Student: The target is a bacterial protein with an RlpA-like double-psi beta-barrel domain. Its site is mostly loops, bearing several arginines, and the binder is an antibody Fv.

Target: MTKSTLVLATAALFLGASATQSQAQSRSGRAAYNLPSRHMTTAARYEPIGSILKVTNPHTGKTITVRVDGRGPYNGNRILDLSTGSFKALYGSLGRGVGPVKYTVIKRGK

Starting design: VH: EVQLQESGPSLVKPSQTLSLTCSVTGDSDTDDNLSWIRKFPGNKLEYMGYINKNELTLYHPSLKSRISITRDTSKNQYYLQLNSVTTEDTATYYCARGGLEYWGQGTSVTVSS VL: DIVLTQSPATLSVTPGDSVSLSCRASQSVGKYLHWYQQKSHESPRLLIKYASILASGIPSRFSGSGSGTDFTLSINSVETEDFGMYFCQQSNSNVYTFGGGTKLEIK

Co-folded model of the target and the binder:
């Protein structure tokens, strides 16, 4: 019996776990904003309510921390629907309605 | 690829209302803002204002008493009204999407009696 | 209103020259400063976003620098298609403003 079979099974298991963990920790997409709010919050497509996200404008490197307080959006490649306070902090103003975004999950909600 | 096209009259008399339409096609971000900008003779650009996905508007303070920006979501069209025009409103008018990445061709408007 | 002052008003050059255009803001705009080119009878074309990021499809001879109040657009080895108007625009307030423009013309 060759040890080659055990090595292949072990390697496949590690690769599968790494890929899954990598996808859960960060995401890129587009963000919009919703009705006026000064709170640093967002709806999130992929993250449970109560999650804490470190959100970055990839064009400027500007980074903010937001709490997920809703679900969605579910259309297109939009992944966050930020409060107006969060959107202004990230993009400087509300003059654009959609912008590019990256985030990492600091704390996953329940 | 989003495309924008302005349309409306090329000549408007003083004291009348200027009414323009921006037709948007190829738009993957229908939630994005639509802005109006004008260029005066002499190459001066002025940001006039925007309308967002919730139909909330922001207007340049100098225009606030005369301007209205509206939209029709079923047609993906946006409208500019500018009341009580004078010869100083003679300009090329543009609509633009997002953070002004995409512009229409512009439409030339002359205000003259 | 945030006032953007561009200088010089006109820049006369020979193709192959390298040039720099200045934009100064009356108050800090961070990196929320953008550059546009407009040729006769055309719409403005985005060149540089967020002070220094080259827009899609723009030749690498264009570059931007600065933050806060002082910004520069540079063109390395001007080509004949580069002649026209150049505008800076800030997005650090909801009411966007534009500079008065710099005309780049053939000497």
């Amino acid at each position: 019996m060759t040890k080659s079979t055990l090595v292949l099974a072990t390697a496949a298991l590690f690769l599968g776990a790494s890929a899954t963990q990598s996808q859960a920790q960060s995401r890129s997409g587009r963000a919009a904003y919703n009705l006026p709010s000064r709170h640093m919050t967002t709806a999130a497509r992929y993250e449970p309510i109560g999650s804490i996200l470190k959100v970055t404008n990839p064009h400027t490197g500007k980074t903010i921390t937001v709490r997920v307080d809703g679900r969605g959006p579910y259309n297109g490649n939009r992944i966050l629907d930020l409060s107006t306070g969060s959107f202004k902090a990230l993009y400087g103003s509300l003059g654009r309605g959609v912008g590019p975004v990256k985030y990492t999950v600091i704390k996953r909600g329940k | 690829e989003v495309q924008l096209q302005e349309s409306g009259p090329s000549l408007v008399k003083p004291s009348q209302t200027l009414s323009l339409t921006c037709s948007v096609t190829g738009d993957s971000d229908t939630d994005d803002n639509l802005s109006w900008i004008r260029k005066f003779p002499g190459n001066k650009l002025e940001y006039m204002g925007y309308i967002n996905k919730n139909e909330l508007t922001l207007y340049h303070p100098s225009l606030k008493s005369r301007i209205s920006i509206t939209r029709d979501t079923s047609k993906n069209q946006y409208y500019l009204q500018l009341n009580s025009v004078t010869t100083e409103d003679t300009a090329t008018y543009y609509c633009a999407r997002g953070g002004l990445e995409y512009w229409g061709q512009g439409t030339s408007v002359t205000v003259s009696s | 209103d945030i006032v953007l002052t561009q200088s010089p008003a006109t820049l006369s050059v020979t193709p192959g020259d390298s040039v720099s255009l200045s934009c100064r803001a009356s108050q800090s705009v961070g990196k929320y400063l953008h550059w546009y080119q407009q040729k006769s009878h055309e719409s403005p074309r985005l060149l540089i976003k967020y002070a220094s990021i080259l827009a899609s499809g723009i030749p690498s001879r264009f570059s931007g620098s600065g933050s806060g109040t002082d910004f520069t657009l540079s063109i390395n080895s001007v080509e004949t298609e580069d002649f026209g108007m150049y505008f800076c625009q800030q997005s650090n307030s909801n009411v966007y403003t534009f500079g008065g423009g710099t005309k780049l013309e053939i000497k």

Tutor: The structures and binding effects here are computed estimates that experiments would have to confirm. Numbering is sequential along each chain. Binder residues carry VH or VL, and all others are the target's.

Student: How would you classify VH N33Q + VL Y96E: enhancing, neutral or detrimental?

Tutor: VH N33 hydrogen-bonds to Y33 and the L94 and G95 backbone, and lies against G95 through G97. VL Y96 touches G95 and bonds to the R96 backbone. The pair is predicted to be strongly detrimental. No reliable pose emerges, perhaps because both holds on that loop are disturbed.

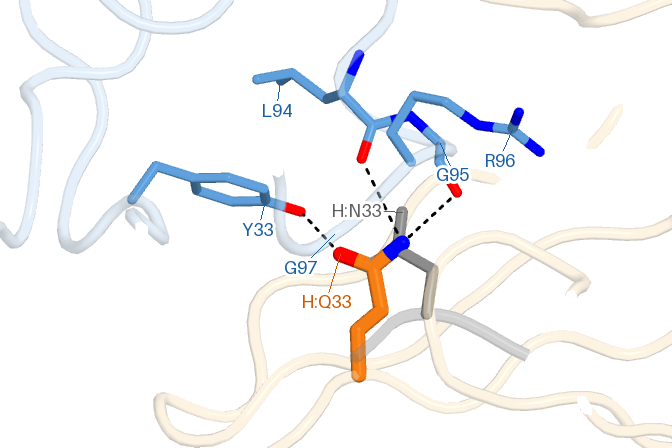
VH N33Q by target Y33 and L94 through G97, with the old side chain gray, the new orange and the target's residues blue. Dashes in these pictures mark polar contacts in a single prediction; the description keeps to bonds found in a majority of the models.

Student: Is VH S28E + D29M + D31P + E101D bad news for binding?

Tutor: VH S28 has no steady partner, but salt bridges join VH D29 to R30 and R78, VH D31 to R78, and VH E101 to R96. Yes, predicted binding suffers badly. The placement is uncertain, though removing two acids that face arginines is a plausible cause.

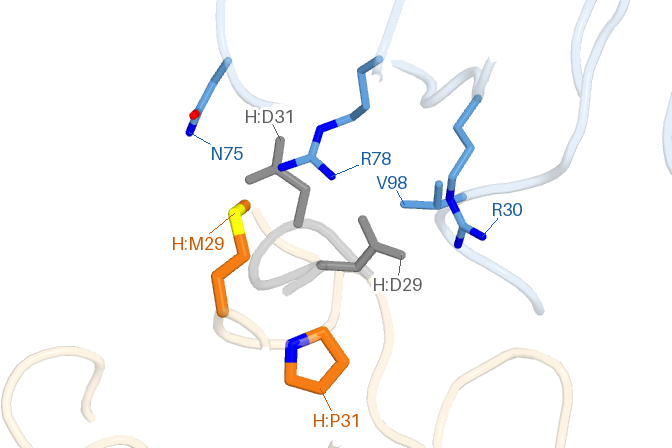
VH D31P + D29M, overlaid on the earlier pose, near target R30 and R78.

Student: Would VH D32G make binding worse or better?

Tutor: VH D32 rests against G97 and V98 and hydrogen-bonds to their backbone. Worse, by prediction. Glycine only grazes the loop, and a new backbone bond between VH N33 and R96 apparently cannot make up for the missing side chain.

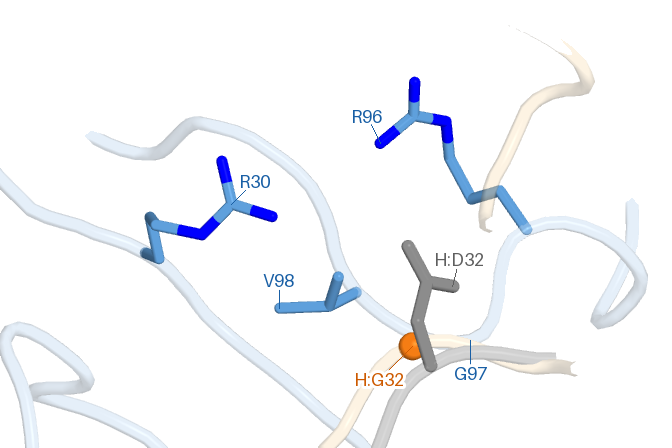
VH D32G beside target R96, G97 and V98.

Student: Does VH N33Q + VL I53L weaken or strengthen binding?

Tutor: VH N33 holds Y33 and the loop around G95, while VL I53 touches H59. Modelled binding weakens sharply, leaving no trustworthy pose. Both variants with this glutamine fare badly, suggesting it is too long, though neither isolates it.

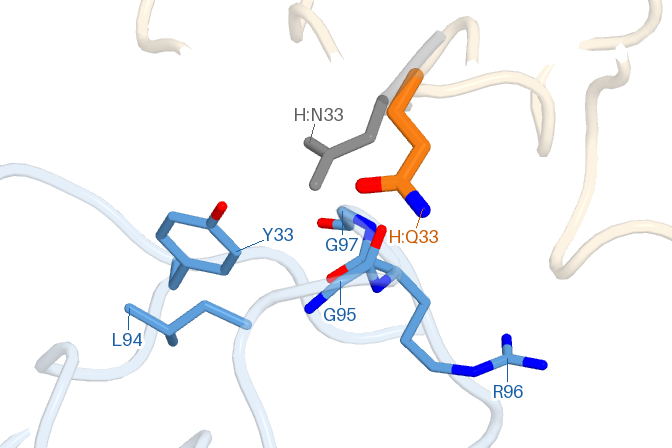
VH N33Q, overlaid on the earlier pose, near target Y33 and G95.

Student: Does VH D32E + G99D tend to improve or spoil binding?

Tutor: VH D32 holds G97 and V98, and VH G99 just brushes R96. It tends to spoil predicted binding. VH E32 bridges to R30 and VH D99 to R96, but VH E101 loses its own R96 bridge and VH N52 its packing on Y33. The new salt bridges may simply displace useful contacts.

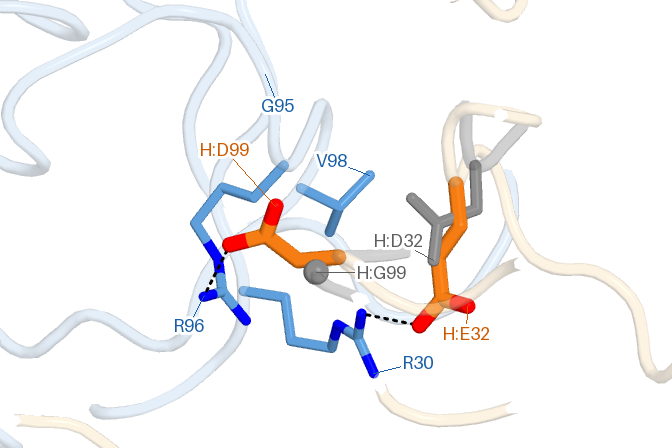
VH D32E + G99D near target R30, R96 and V98, with the old binder overlaid on the new pose.

Student: Should VH D32Y be avoided?

Tutor: It replaces the same aspartate on G97 and V98. Not necessarily: the computed effect is neutral. Tyrosine lies against V98 and hydrogen-bonds to R30, and VH N33 gains a backbone bond to R96. The trade looks even, so the starting design remains the running best.

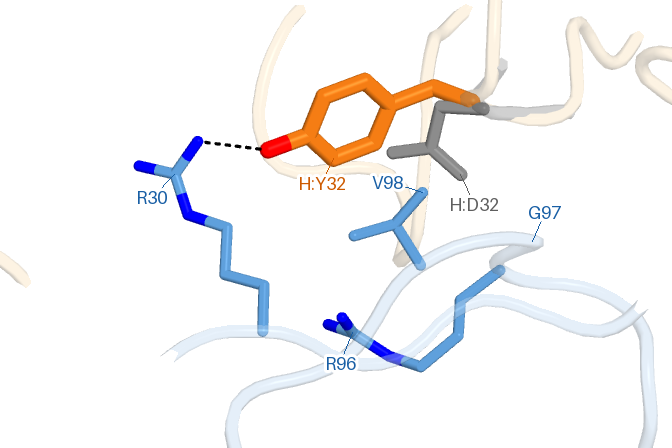
VH D32Y beside target R30 and V98.

Student: How would you classify VH D32E + VH Y50S + VL Y50F + VL S93Y?

Tutor: Besides VH D32 on G97 and V98, VH Y50 covers L94 and G95, VL Y50 covers H59 and T60, and VL S93 skims G92 and S93. Detrimental, the prediction says. Without a dependable pose, lost packing from VH Y50 is only one candidate cause.

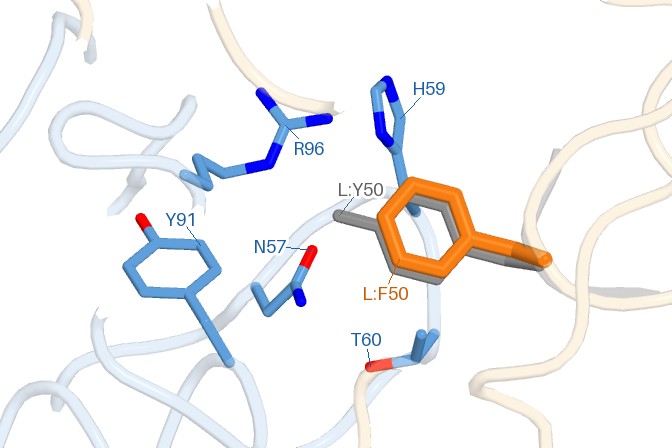
VL Y50F near target H59 and T60.

Student: Is VL S91D + Y96F bad news?

Tutor: The VL S91 backbone bonds to S93, and VL Y96 meets G95 and the R96 backbone. Yes, expected binding suffers greatly, and the pose is unresolved. Phenylalanine lacks the hydrogen-bonding hydroxyl, and aspartate may be costly to bury.

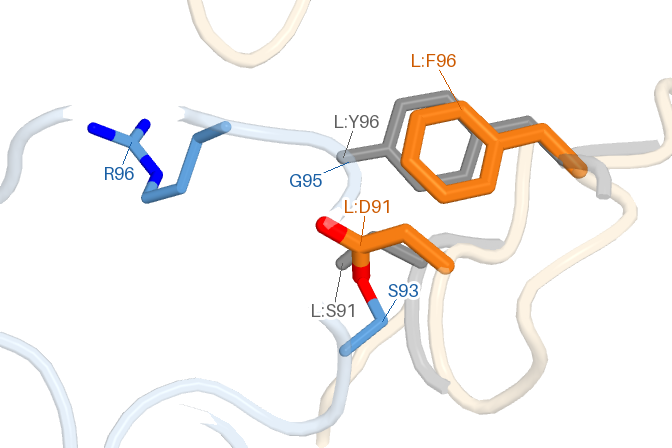
VL S91D + Y96F, overlaid on the earlier pose, near target S93, G95 and R96.

Student: Hypothetically, would VL Y50R + N92D bind worse or better?

Tutor: VL Y50 sits on H59 and T60, while VL N92 hardly reaches G92 and S93. Far worse, as modelled. No convincing complex forms, but swapping a ring for a positive charge near R96 could be unfavorable.

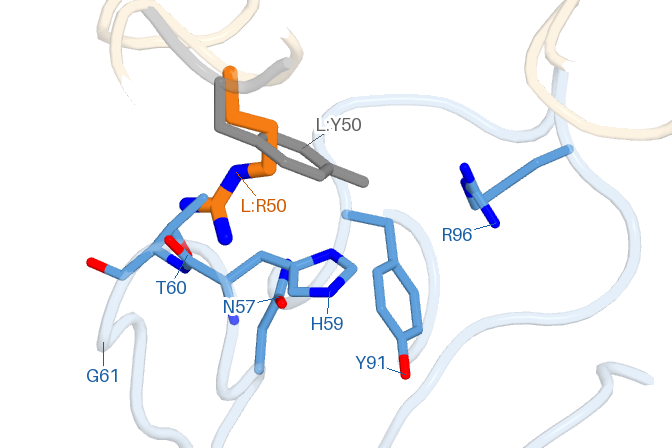
VL Y50R, overlaid on the earlier pose, near target H59, T60 and R96.

Student: Does VL S91R weaken or strengthen binding?

Tutor: That serine bonds to S93 through its backbone. Predicted binding weakens severely, with no clear pose. Together with the aspartate variant, this hints that the position tolerates little bulk or charge.

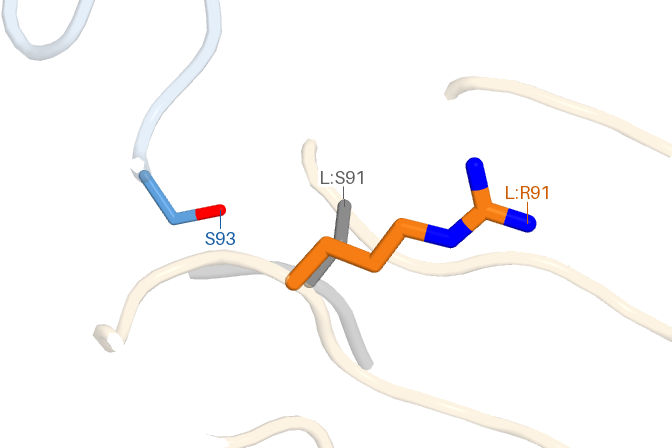
VL S91R beside target S93.

Student: Does VH S28R tend to improve or spoil things?

Tutor: VH S28 makes no lasting contact. It seems to do neither in the prediction, and is not kept. The arginine sits near the like-charged R30, and VH D31 loses its packing on R78, apparently at little cost.

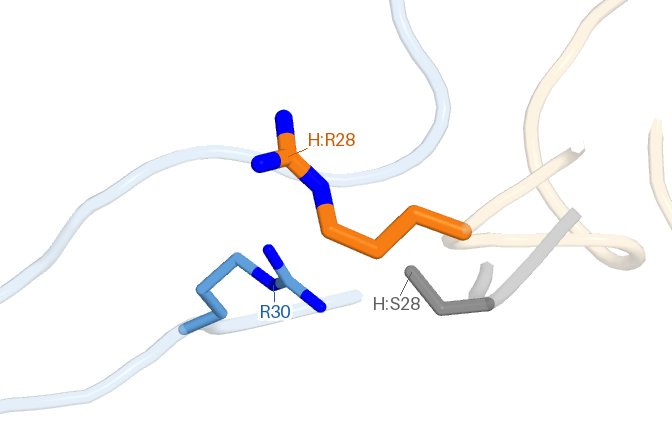
VH S28R near target R30.

Student: Should VH N52S + VL Y96W be avoided?

Tutor: VH N52 touches and hydrogen-bonds to Y33, and VL Y96 contacts G95 and the R96 backbone. No, it boosts predicted binding and becomes the running best. Serine still touches Y33, while tryptophan covers G95 and R96 and bonds to S93. The larger ring may outweigh the lost hydrogen bonds, including one from VL N94 to L94, but neither mutation can be credited alone.

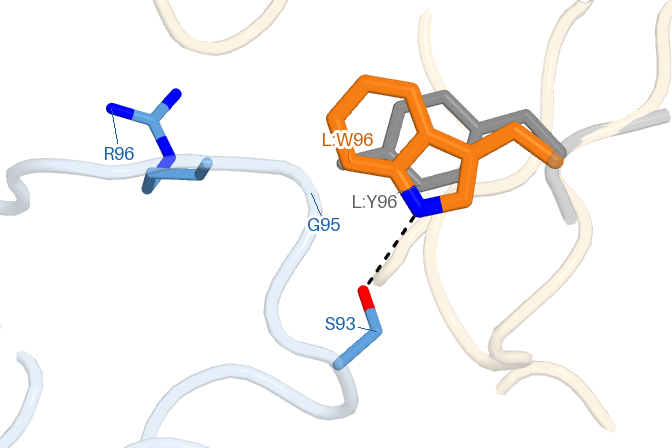
VL Y96W beside target S93, G95 and R96.

Student: On that background, how would you classify VH D32Y + VL Y32N + VL S93D + VL N94D?

Tutor: VH D32 holds G97 and V98. VL Y32 lies on Y91 and G92 and bonds to the L90 backbone, while VL S93 grazes S93 and VL N94 grazes K88. The computed effect is enhancing, so all four carry forward. VL D94 forms a salt bridge with K88, VH Y32 rests on V98, and VH N33 gains the R96 backbone bond. VL N32 and VL D93 make only faint contact. Since VH D32Y alone is neutral on the starting design, the salt bridge is a plausible but unproven contributor.

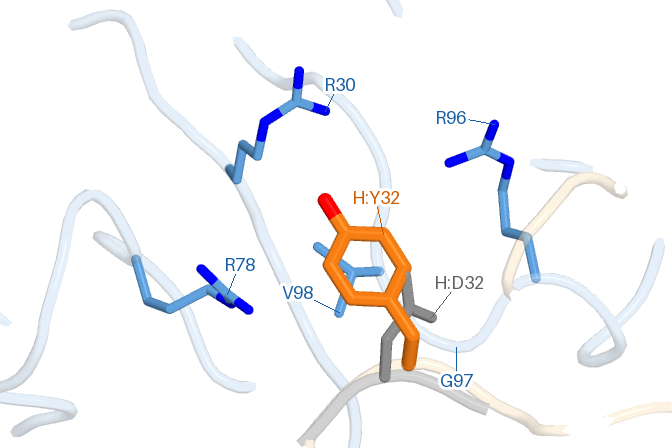
VH D32Y near target R96, G97 and V98.

Student: Is VL W96K bad news for binding?

Tutor: The tryptophan bonds to S93 and covers G95 and R96. Yes, modelled binding suffers heavily, with no settled pose. Lysine probably cannot replace that flat surface, and it may repel R96.

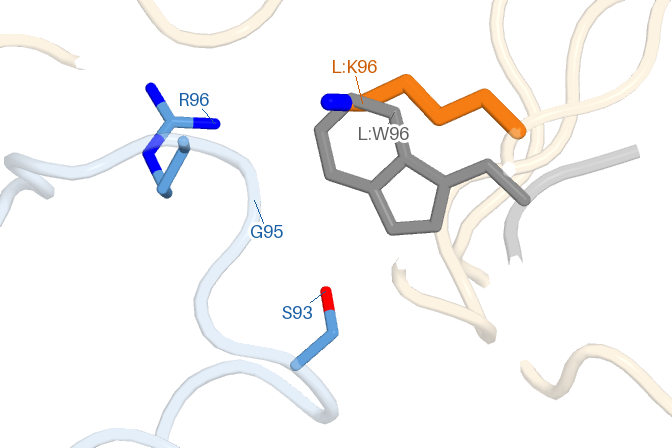
VL W96K beside target S93, G95 and R96.

Student: Would VH D31P + E101D make it worse or better?

Tutor: These acids pair with R78 and R96, respectively. Much worse, by prediction. The geometry is uncertain, but proline removes a charge and constrains the loop, while the shorter aspartate may not reach R96.

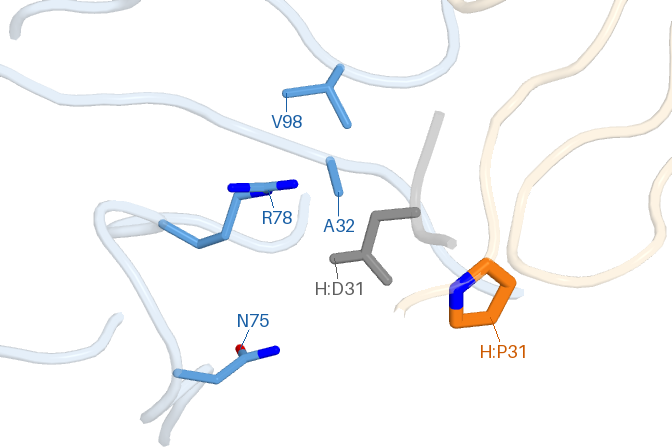
VH D31P, overlaid on the earlier pose, near target N75 and R78.

Student: Does VH Y50L + VH N54L + VL Y50F + VL I53M weaken or strengthen binding?

Tutor: VH Y50 covers L94 and G95, and VH N54 now hydrogen-bonds to N34. VL Y50 touches H59 and T60 and bonds to R96, and VL I53 touches H59. Expected binding weakens greatly. All four replacements still touch the target, but those hydrogen bonds disappear, along with the L94 packing and the VH N33 backbone bond to R96. Nonpolar contact seems a poor substitute here.

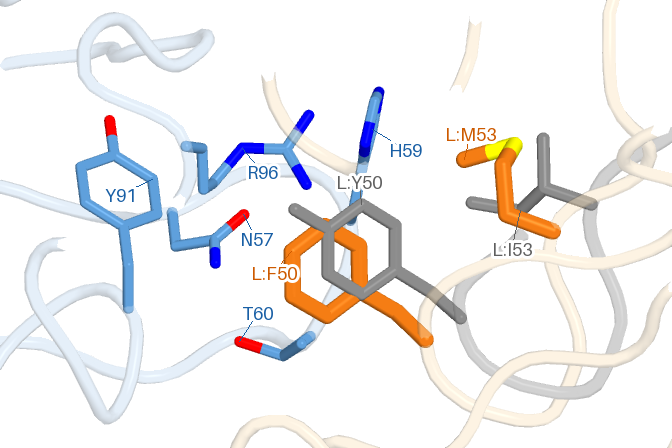
VL Y50F + I53M near target H59, T60 and R96.

Student: Does VL Y50L alone tend to improve or spoil binding?

Tutor: The tyrosine meets H59, T60 and R96. It tends to spoil computed binding. Leucine keeps H59 and T60 but loses the R96 bond, and VL K49 leaves H59. It is probably too small to span this patch.

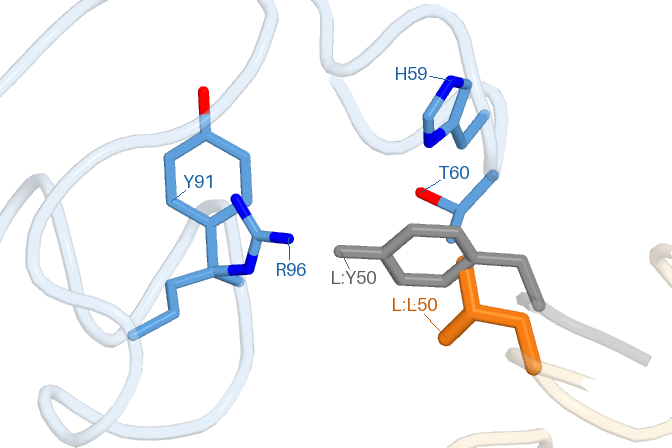
VL Y50L near target H59, T60, Y91 and R96.

Student: Should VL Y50W be avoided?

Tutor: Again, the tyrosine lies on H59 and T60 and bonds to R96. No, it boosts predicted binding and becomes the running best. Tryptophan spreads across H59, T60, Y91 and R96. As with leucine, the hydrogen bond and the VL K49 contact go, so broader packing likely explains the difference.

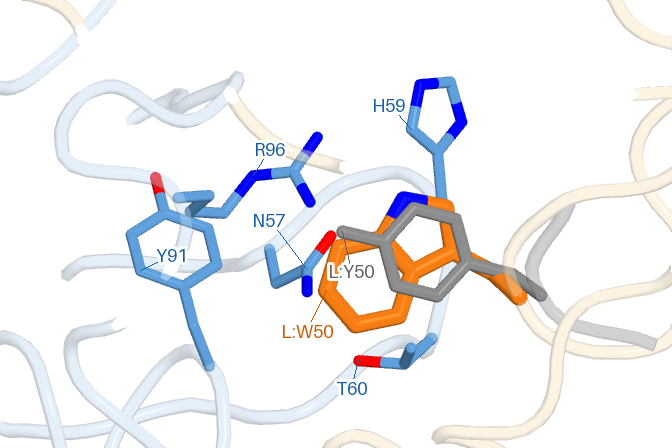
VL Y50W near target H59, T60, Y91 and R96.

Student: Which design is best overall?

Tutor: The one with VH D32Y + N52S and VL Y32N + Y50W + S93D + N94D + Y96W. It is predicted to bind far better than the start, with a confidently modelled interface.

Final design: VH: EVQLQESGPSLVKPSQTLSLTCSVTGDSDTDYNLSWIRKFPGNKLEYMGYISKNELTLYHPSLKSRISITRDTSKNQYYLQLNSVTTEDTATYYCARGGLEYWGQGTSVTVSS VL: DIVLTQSPATLSVTPGDSVSLSCRASQSVGKNLHWYQQKSHESPRLLIKWASILASGIPSRFSGSGSGTDFTLSINSVETEDFGMYFCQQSNDDVWTFGGGTKLEIK

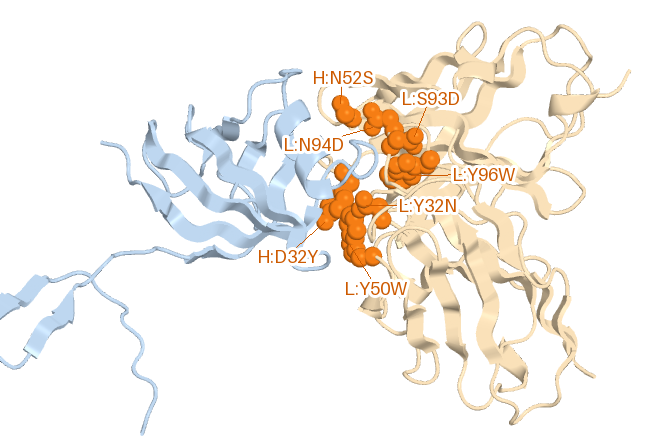
The final complex, with the target pale blue, the binder pale orange and side chains that differ from the start as orange spheres.

Student: What does this target want from a binder?

Tutor: The predictions favor broad aromatic rings: VL W96 and VH Y50 on the loop around G95, and VL W50 reaching from H59 to R96. They favor compact polar residues for hydrogen bonding at VH N33 and VL S91, and acids facing the target's positive charges: VH D29 and VH D31 at R78, VH E101 at R96, and VL D94 at K88. VH position 32 accepts aspartate or tyrosine better than glycine.

They disfavor charged replacements at VL positions 91 and 96, losing the ring at VL position 50, lengthening VH N33, and disturbing the acids that pair with arginines. The evidence on VH N33 and the salt bridges comes from combined mutations, so it is less certain.